Q: The target is a Cyanovirin-N domain-containing protein from Xylariales, with this sequence: MKLLTIITLQAALSGVSAAPAPNDCLVKQRSKLKSCNGFSVDTGTSNNLAFLHAECLGYDDKGGKWTKVETGIDLNKCLANVDGHLNGRKNGNFKVHCDNVYVALDSASGVVNLTANCVGPLLKRQTSIDLGQFVTVDNGGLVCFGQN

The starting minibinder is: QDRNEVYEQVLRKAFREIRSKGVTNSEEVDKILFKHLKEAGGPGKKEHKEEFEKFKKENPNSPVVKAVKFYRQYFRALKESSQ

A model of the two together, with the target as the first chain:
Amino acid sequence: MKLLTIITLQAALSGVSAAPAPNDCLVKQRSKLKSCNGFSVDTGTSNNLAFLHAECLGYDDKGGKWTKVETGIDLNKCLANVDGHLNGRKNGNFKVHCDNVYVALDSASGVVNLTANCVGPLLKRQTSIDLGQFVTVDNGGLVCFGQN
Amino acid sequence: QDRNEVYEQVLRKAFREIRSKGVTNSEEVDKILFKHLKEAGGPGKKEHKEEFEKFKKENPNSPVVKAVKFYRQYFRALKESSQ
């Protein structure tokens, strides 16, 4: 089915909490990532990959409609490890010192938390950050610090 | 038939194959994409390439163009992370 492909129009209608028409502007203003769902991180097995996957609403101006599109961003462009704490930072390359990376959407708050085990001053520690603090959606595309 | 629908169908098939095979090399990605473009439009890959470049320029917000951007970003990340 087309739900698991690059472009899924059904995701916009399947009860995903993609911004409903009446609340689209308000949802985007209060939650930077609420137009998105299906969050996961691909870390690979033998490299420093940390690629965030999601489906986000984008407006197709020539088609005259909102569509859910598959999107993503390399989180190494968005995050750094600072003494065992994740921080939003342009090109911070956090994955070099972190493992066990995962992402979860808290549906009640709309917060998308990235969690990882990162090298601290004495030992590796678990740390989390709200990606919505610095990852935004630009017409269905994920952006951090002017990068995609 | 609408050009958006044709490219959307082609890209959906191509990316499904890429994902199911676990392809990580950008050259192999391009070969799979080209294969599907050729199958959908017949023999003229040059005509499809030129037409697709024009389509991207004229339709930067279409779901098709966004999908291509996504896969280019993904494969660039894979390549950079393998060092």

A: All structures and binding outcomes here are predictions from modelled interfaces, not measurements.

Q: What does F70W+Y71L+L78F do to the binder?

A: Binder F70 lies against target F51, H53 and E70 to G72, while Y71 grazes target E70 and L78 rests on target L49. The combination is predicted to impair binding, and no reliable pose emerges. The larger rings may crowd the interface, but no single substitution can be blamed. The starting design remains the template, the best so far and the basis for further substitutions.

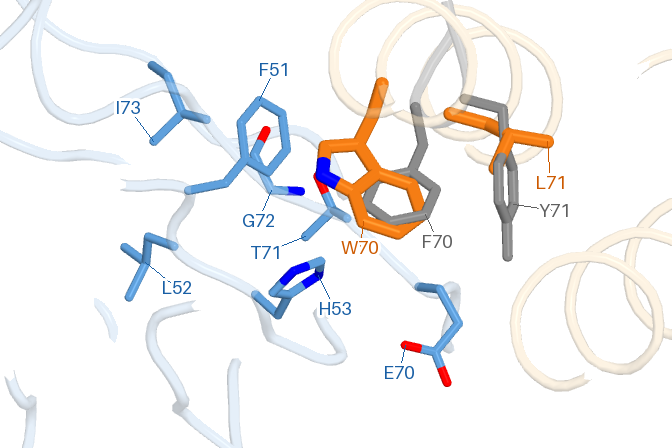
F70W and Y71L near target F51, H53 and E70, with old side chains gray, new ones orange and target residues blue. Each close-up shows one of several predicted models, with close polar atoms joined by dashes; some don't hold up in repeat predictions, and the text doesn't count them.

Q: What about S62Y+Q73Y?

A: Binder S62 only brushes target D60; Q73 meets target F51 and hydrogen-bonds to the backbone of target N148. Predicted binding is reduced, with no dependable placement of the binder. Tyrosine may be unable to replace the glutamine's hydrogen bond, though either added ring could be responsible.

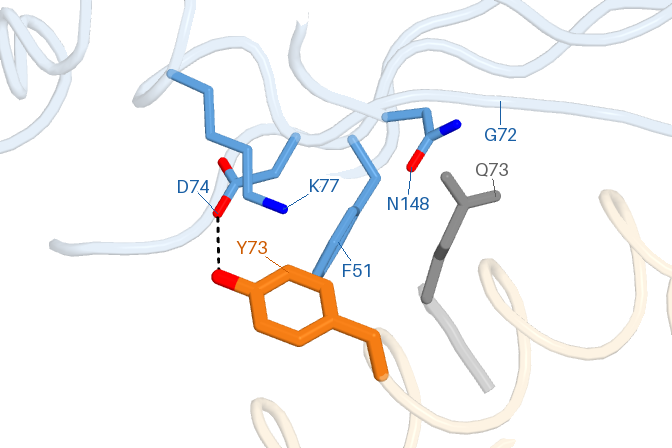
Q73Y beside target F51, D74 and N148.

Q: And N59K+S81F?

A: Binder N59 scarcely reaches target K62. S81 nestles against target N48 and L49, sharing a backbone hydrogen bond with N48. The pair is predicted to be deleterious and leaves the pose uncertain. Phenylalanine may be too bulky for that close approach, or the new lysine may repel target K62.

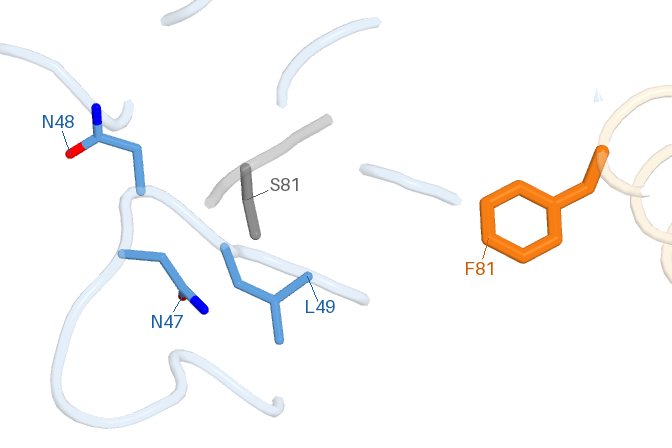
S81F by target N47, N48 and L49, with the variant laid onto the earlier pose.

Q: How does E8R+A40Q+A67M fare?

A: None of these binder residues makes steady contact with the target. The modelled interface improves, and this becomes the template. M67, in helix 4, packs against target V69 and E70; R8, in helix 1, skims target T67 to V69; Q40 stays clear. The binder shifts, giving up hydrogen bonds from E58 and N61 while its R12 gains a salt bridge to target E70. Methionine plausibly fills a gap, and removing a glutamate may suit this acidic surface.

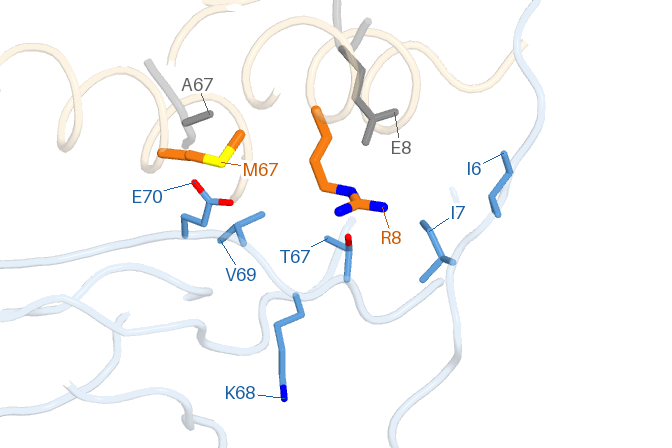
E8R and A67M near target T67, K68, V69 and E70.

Q: What happens with D2E+Y74L?

A: Binder D2 sits near the like-charged target D60. Y74 hydrogen-bonds to target D42 and leans on target F51 and H53. Predicted binding is reduced, and the binder finds no convincing pose. Since D2E preserves the charge, losing tyrosine's ring and hydroxyl seems the likelier cause.

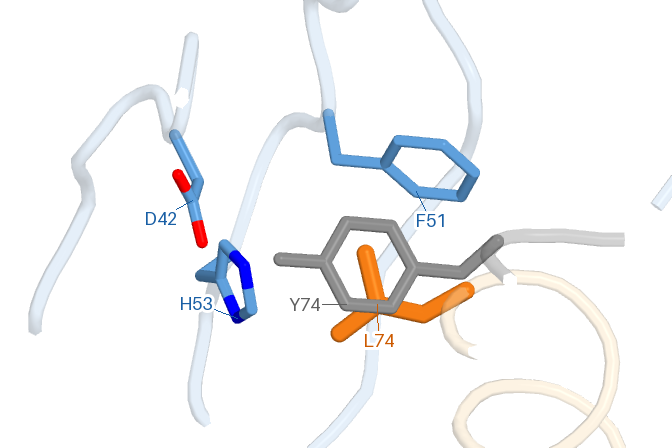
Y74L facing target D42, F51 and H53.

Q: What does P63D do alone?

A: Binder P63, at the start of helix 4, contacts target G58, Y59, T67 and V69. The substitution is predicted to improve binding and enters the template. Aspartate hydrogen-bonds to target T67 and makes a backbone hydrogen bond with target D60. The pose moves, and binder R12 loses its salt bridge. The new bonds may outweigh that loss and the repulsion from D60.

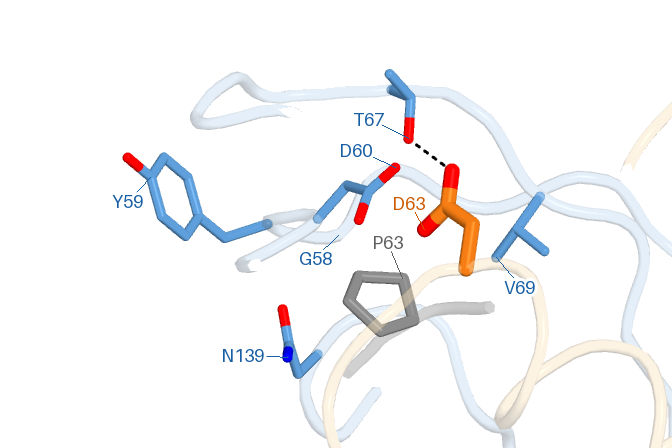
P63D among target Y59, D60, T67 and V69.

Q: And D63P+F75A?

A: Binder D63 makes those polar contacts beside target D60, whereas F75 has no lasting target contact. The pair is predicted to be beneficial and is carried forward. Proline packs on target G58 to D60 and V69, binder R12 regains target E70, and binder F15 meets target H53. Only F75A separates this design from the earlier proline template, which suggests that it helps. A75 makes no steady contact either, so the effect is presumably indirect.

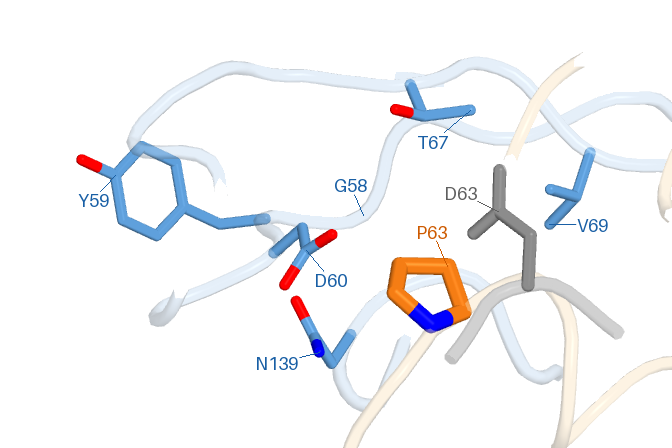
D63P beside target G58, Y59, D60 and V69.

Q: What comes of R12G+K66Q+E80S?

A: Binder R12, K66 and E80 form salt bridges with target E70, D138 and K77 respectively, though E80 also lies near the acidic target D74. The modelled interface deteriorates sharply. Those bridges all vanish, and Q66 turns to target G141 and N148. Binder R16 takes over at target E70, apparently without making up the loss. Glycine may also destabilize helix 1.

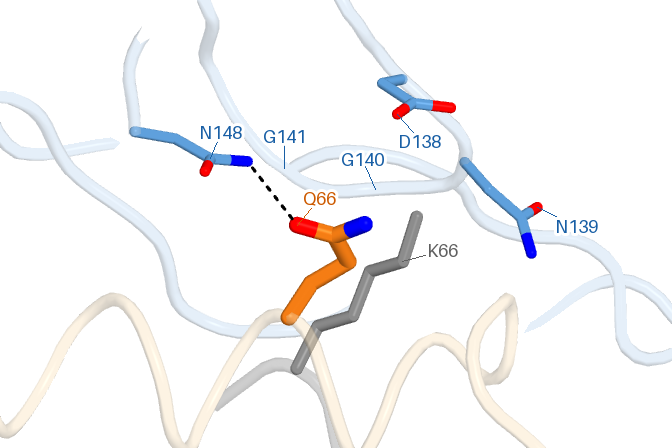
K66Q near target D138, G141 and N148.

Q: What about R19K+P63K+F70W?

A: Binder R19 pairs with target D42 and lies on target H53. P63 sits against target G58 to D60 and V69, and F70 covers the patch around target F51. Predicted binding is greatly reduced. K19 hardly reaches D42, K63 trades most of proline's packing for a hydrogen bond to the backbone of target K68, and W70 bonds to the backbone of target E70 but loses G72. The lost salt bridge and packing probably outweigh these additions.

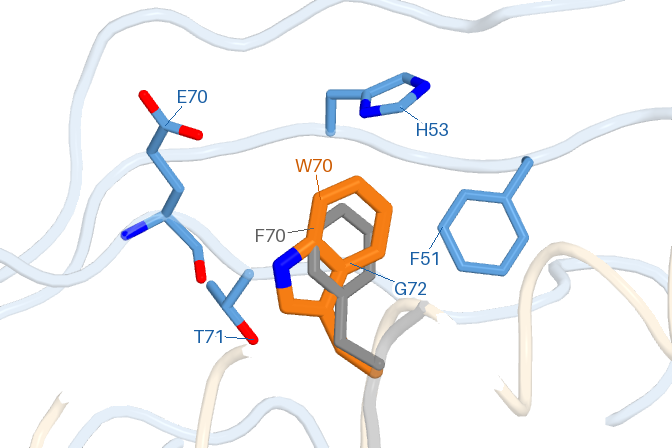
F70W against target F51, H53 and E70 to G72.

Q: How about Q73W+S81R?

A: Binder Q73 touches target F51 and bonds to target N148, while S81 hugs the target's N47 to L49 loop. This design is predicted to impair binding severely, and no trustworthy pose results. Both positions have now been enlarged twice with predicted losses, hinting at limited room, though neither was changed alone.

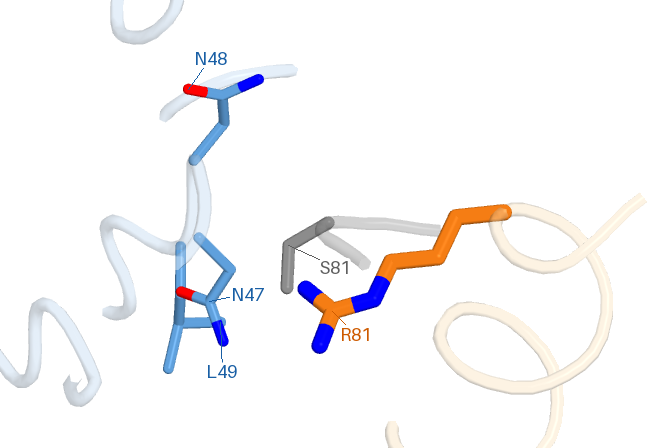
S81R by target N47, N48 and L49, with the variant superimposed on the earlier pose.

Q: What does R8K+V64I do?

A: Binder R8 only skims target T67 to V69, and V64 grazes target V69. Predicted binding is improved, giving a new template. K8 hydrogen-bonds to target T67 and the backbone of K68, and packs on V69; I64 still makes only glancing contact. Lysine may fit this strand better, although an indirect contribution from isoleucine is possible.

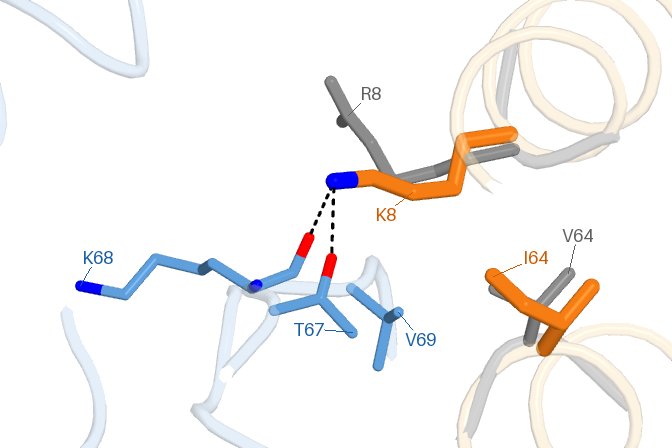
R8K and V64I near target T67, K68 and V69, with the old binder laid onto the new pose.

Q: And M67A+Y74K?

A: Binder M67 rests on target V69 and E70; Y74 bonds to target D42 and lies against F51 and H53. The pair is predicted to be deleterious. K74 keeps those partners and forms a salt bridge with D42, but A67 barely reaches the target. The pose shifts and binder K8 loses its hydrogen bonds. The salt bridge seemingly cannot compensate for removing both methionine and the aromatic ring.

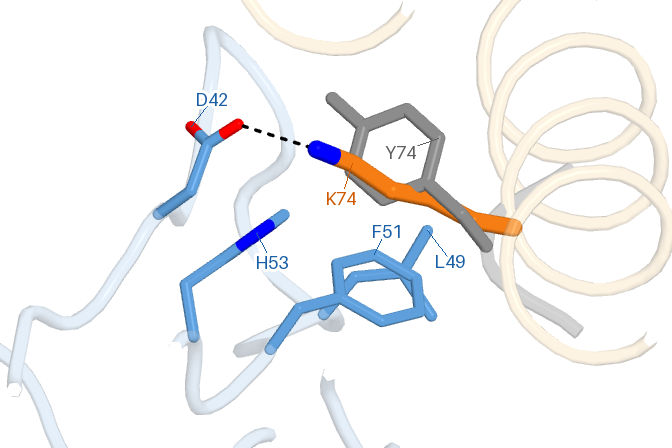
Y74K among target D42, F51 and H53.

Q: What follows from P63G+E80Q?

A: Binder P63 contacts target G58, Y59, T67 and V69, and E80 sits near the like-charged target D74. The modelled interface deteriorates markedly. G63 just brushes Y59 and V69, and Q80 scarcely touches D74. Removing a repulsion would ordinarily help, so suspicion falls on glycine, which offers little packing and may loosen the start of the helix.

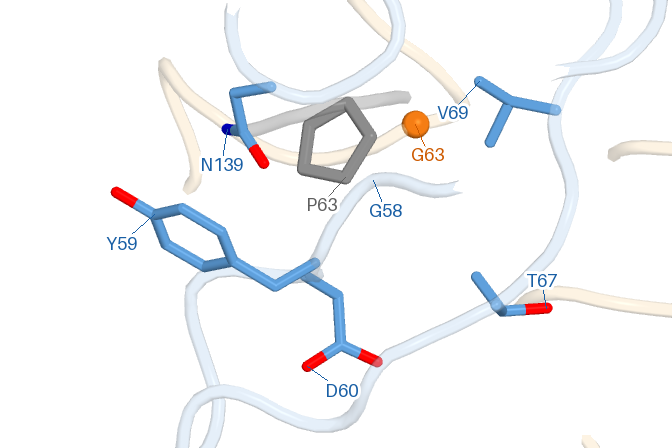
P63G near target G58, Y59, T67 and V69.

Q: What about Y74H by itself?

A: Binder Y74 hydrogen-bonds to target D42 while touching F51 and H53. The substitution is predicted to impair binding. Histidine keeps the D42 bond and the F51 contact but loses H53. With the leucine and lysine designs, this suggests that tyrosine's larger ring matters beyond its hydrogen bond.

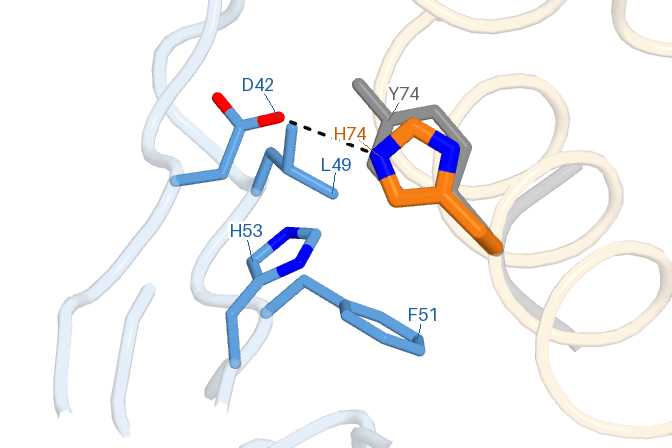
Y74H beside target D42, F51 and H53.

Q: How does N4F+F15W+F70M fare?

A: Binder N4 hydrogen-bonds to target D60, F15 touches target H53, and F70 spans target F51, H53 and E70 to G72. Predicted binding is improved, and all three substitutions join the template. F4 packs on target D60 and T67, W15 covers H53 and E70, and M70 retains F51, T71 and G72. Binder E5 also gains a salt bridge to target K65. Tryptophan appears to take over the surface that methionine vacates, but their contributions cannot be separated.

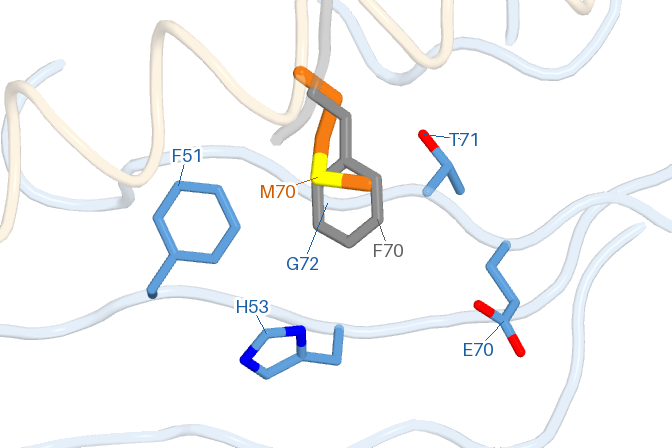
F70M near target F51, H53, T71 and G72.

Q: What does S82Q do?

A: Binder S82, near the end of helix 4, has no steady target contact. Predicted binding is essentially unchanged, so serine stays. Glutamine merely grazes target N47, probably too peripheral a contact to matter.

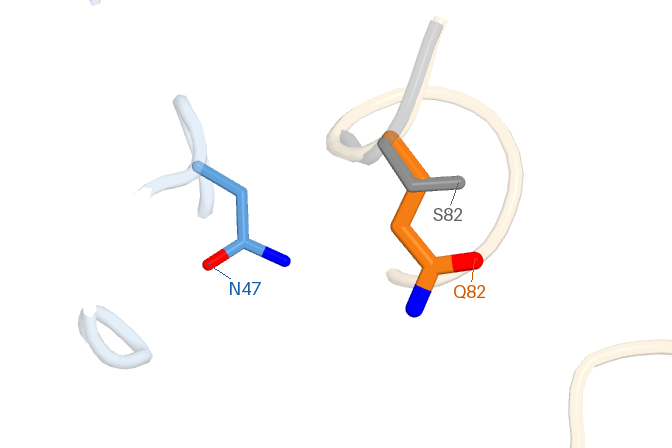
S82Q near target N47.

Q: And K8R+L33I?

A: Binder K8 hydrogen-bonds to target T67 and the backbone of K68; L33, in helix 2, makes no steady contact. The pair is predicted to be neutral, and the template stands. R8 keeps the backbone bond and packs on target T67 and V69, while I33 stays off the interface and binder E5 loses its salt bridge. Either basic residue seems to serve here, which cautions against crediting lysine alone for the earlier gain.

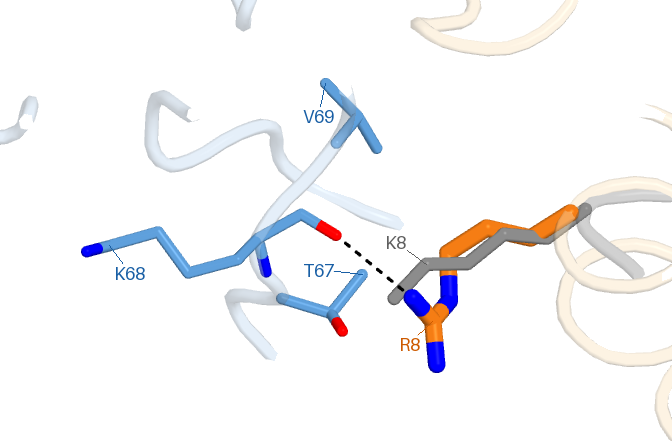
K8R alongside target T67, K68 and V69.

Q: Which design is best overall?

A: The one carrying N4F+E8K+F15W+A40Q+V64I+A67M+F70M+F75A relative to the start, with a confidently modelled interface and far better predicted binding: QDRFEVYKQVLRKAWREIRSKGVTNSEEVDKILFKHLKEQGGPGKKEHKEEFEKFKKENPNSPIVKMVKMYRQYARALKESSQ

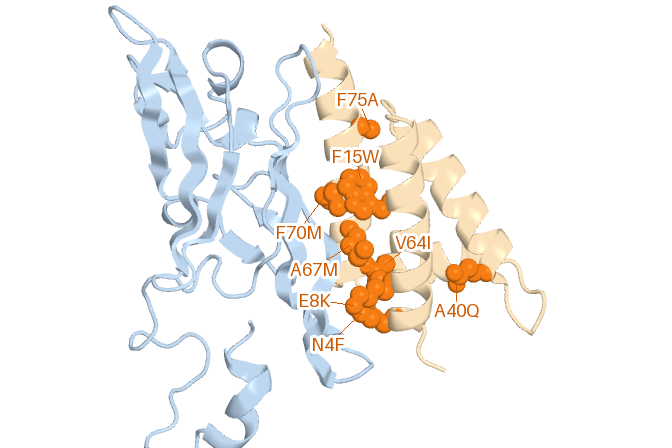
The final complex, with the target pale blue, the binder pale orange and side chains that differ from the start as orange spheres.

Q: What does this target want from a binder?

A: The predictions favor helices 1 and 4 lying against the target's strands. Around target F51, H53 and V69, they favor broad packing: tyrosine at binder position 74, methionine at 67, and methionine at 70 together with tryptophan at 15 and phenylalanine at 4. Basic residues suit binder positions 12 and 66, opposite target E70 and D138, and position 8, which reaches the backbone of target K68. Proline or aspartate fits at binder 63, with glutamine at 73, serine at 81 and, away from the interface, alanine at 75.

The predictions disfavor replacing binder Y74 with histidine. With less certainty, because the substitutions came in groups, they also disfavor leucine or lysine there, tryptophan at 70, bulky residues at 73 or 81, glycine or lysine at 63, and removing the salt bridges to the target's acidic residues.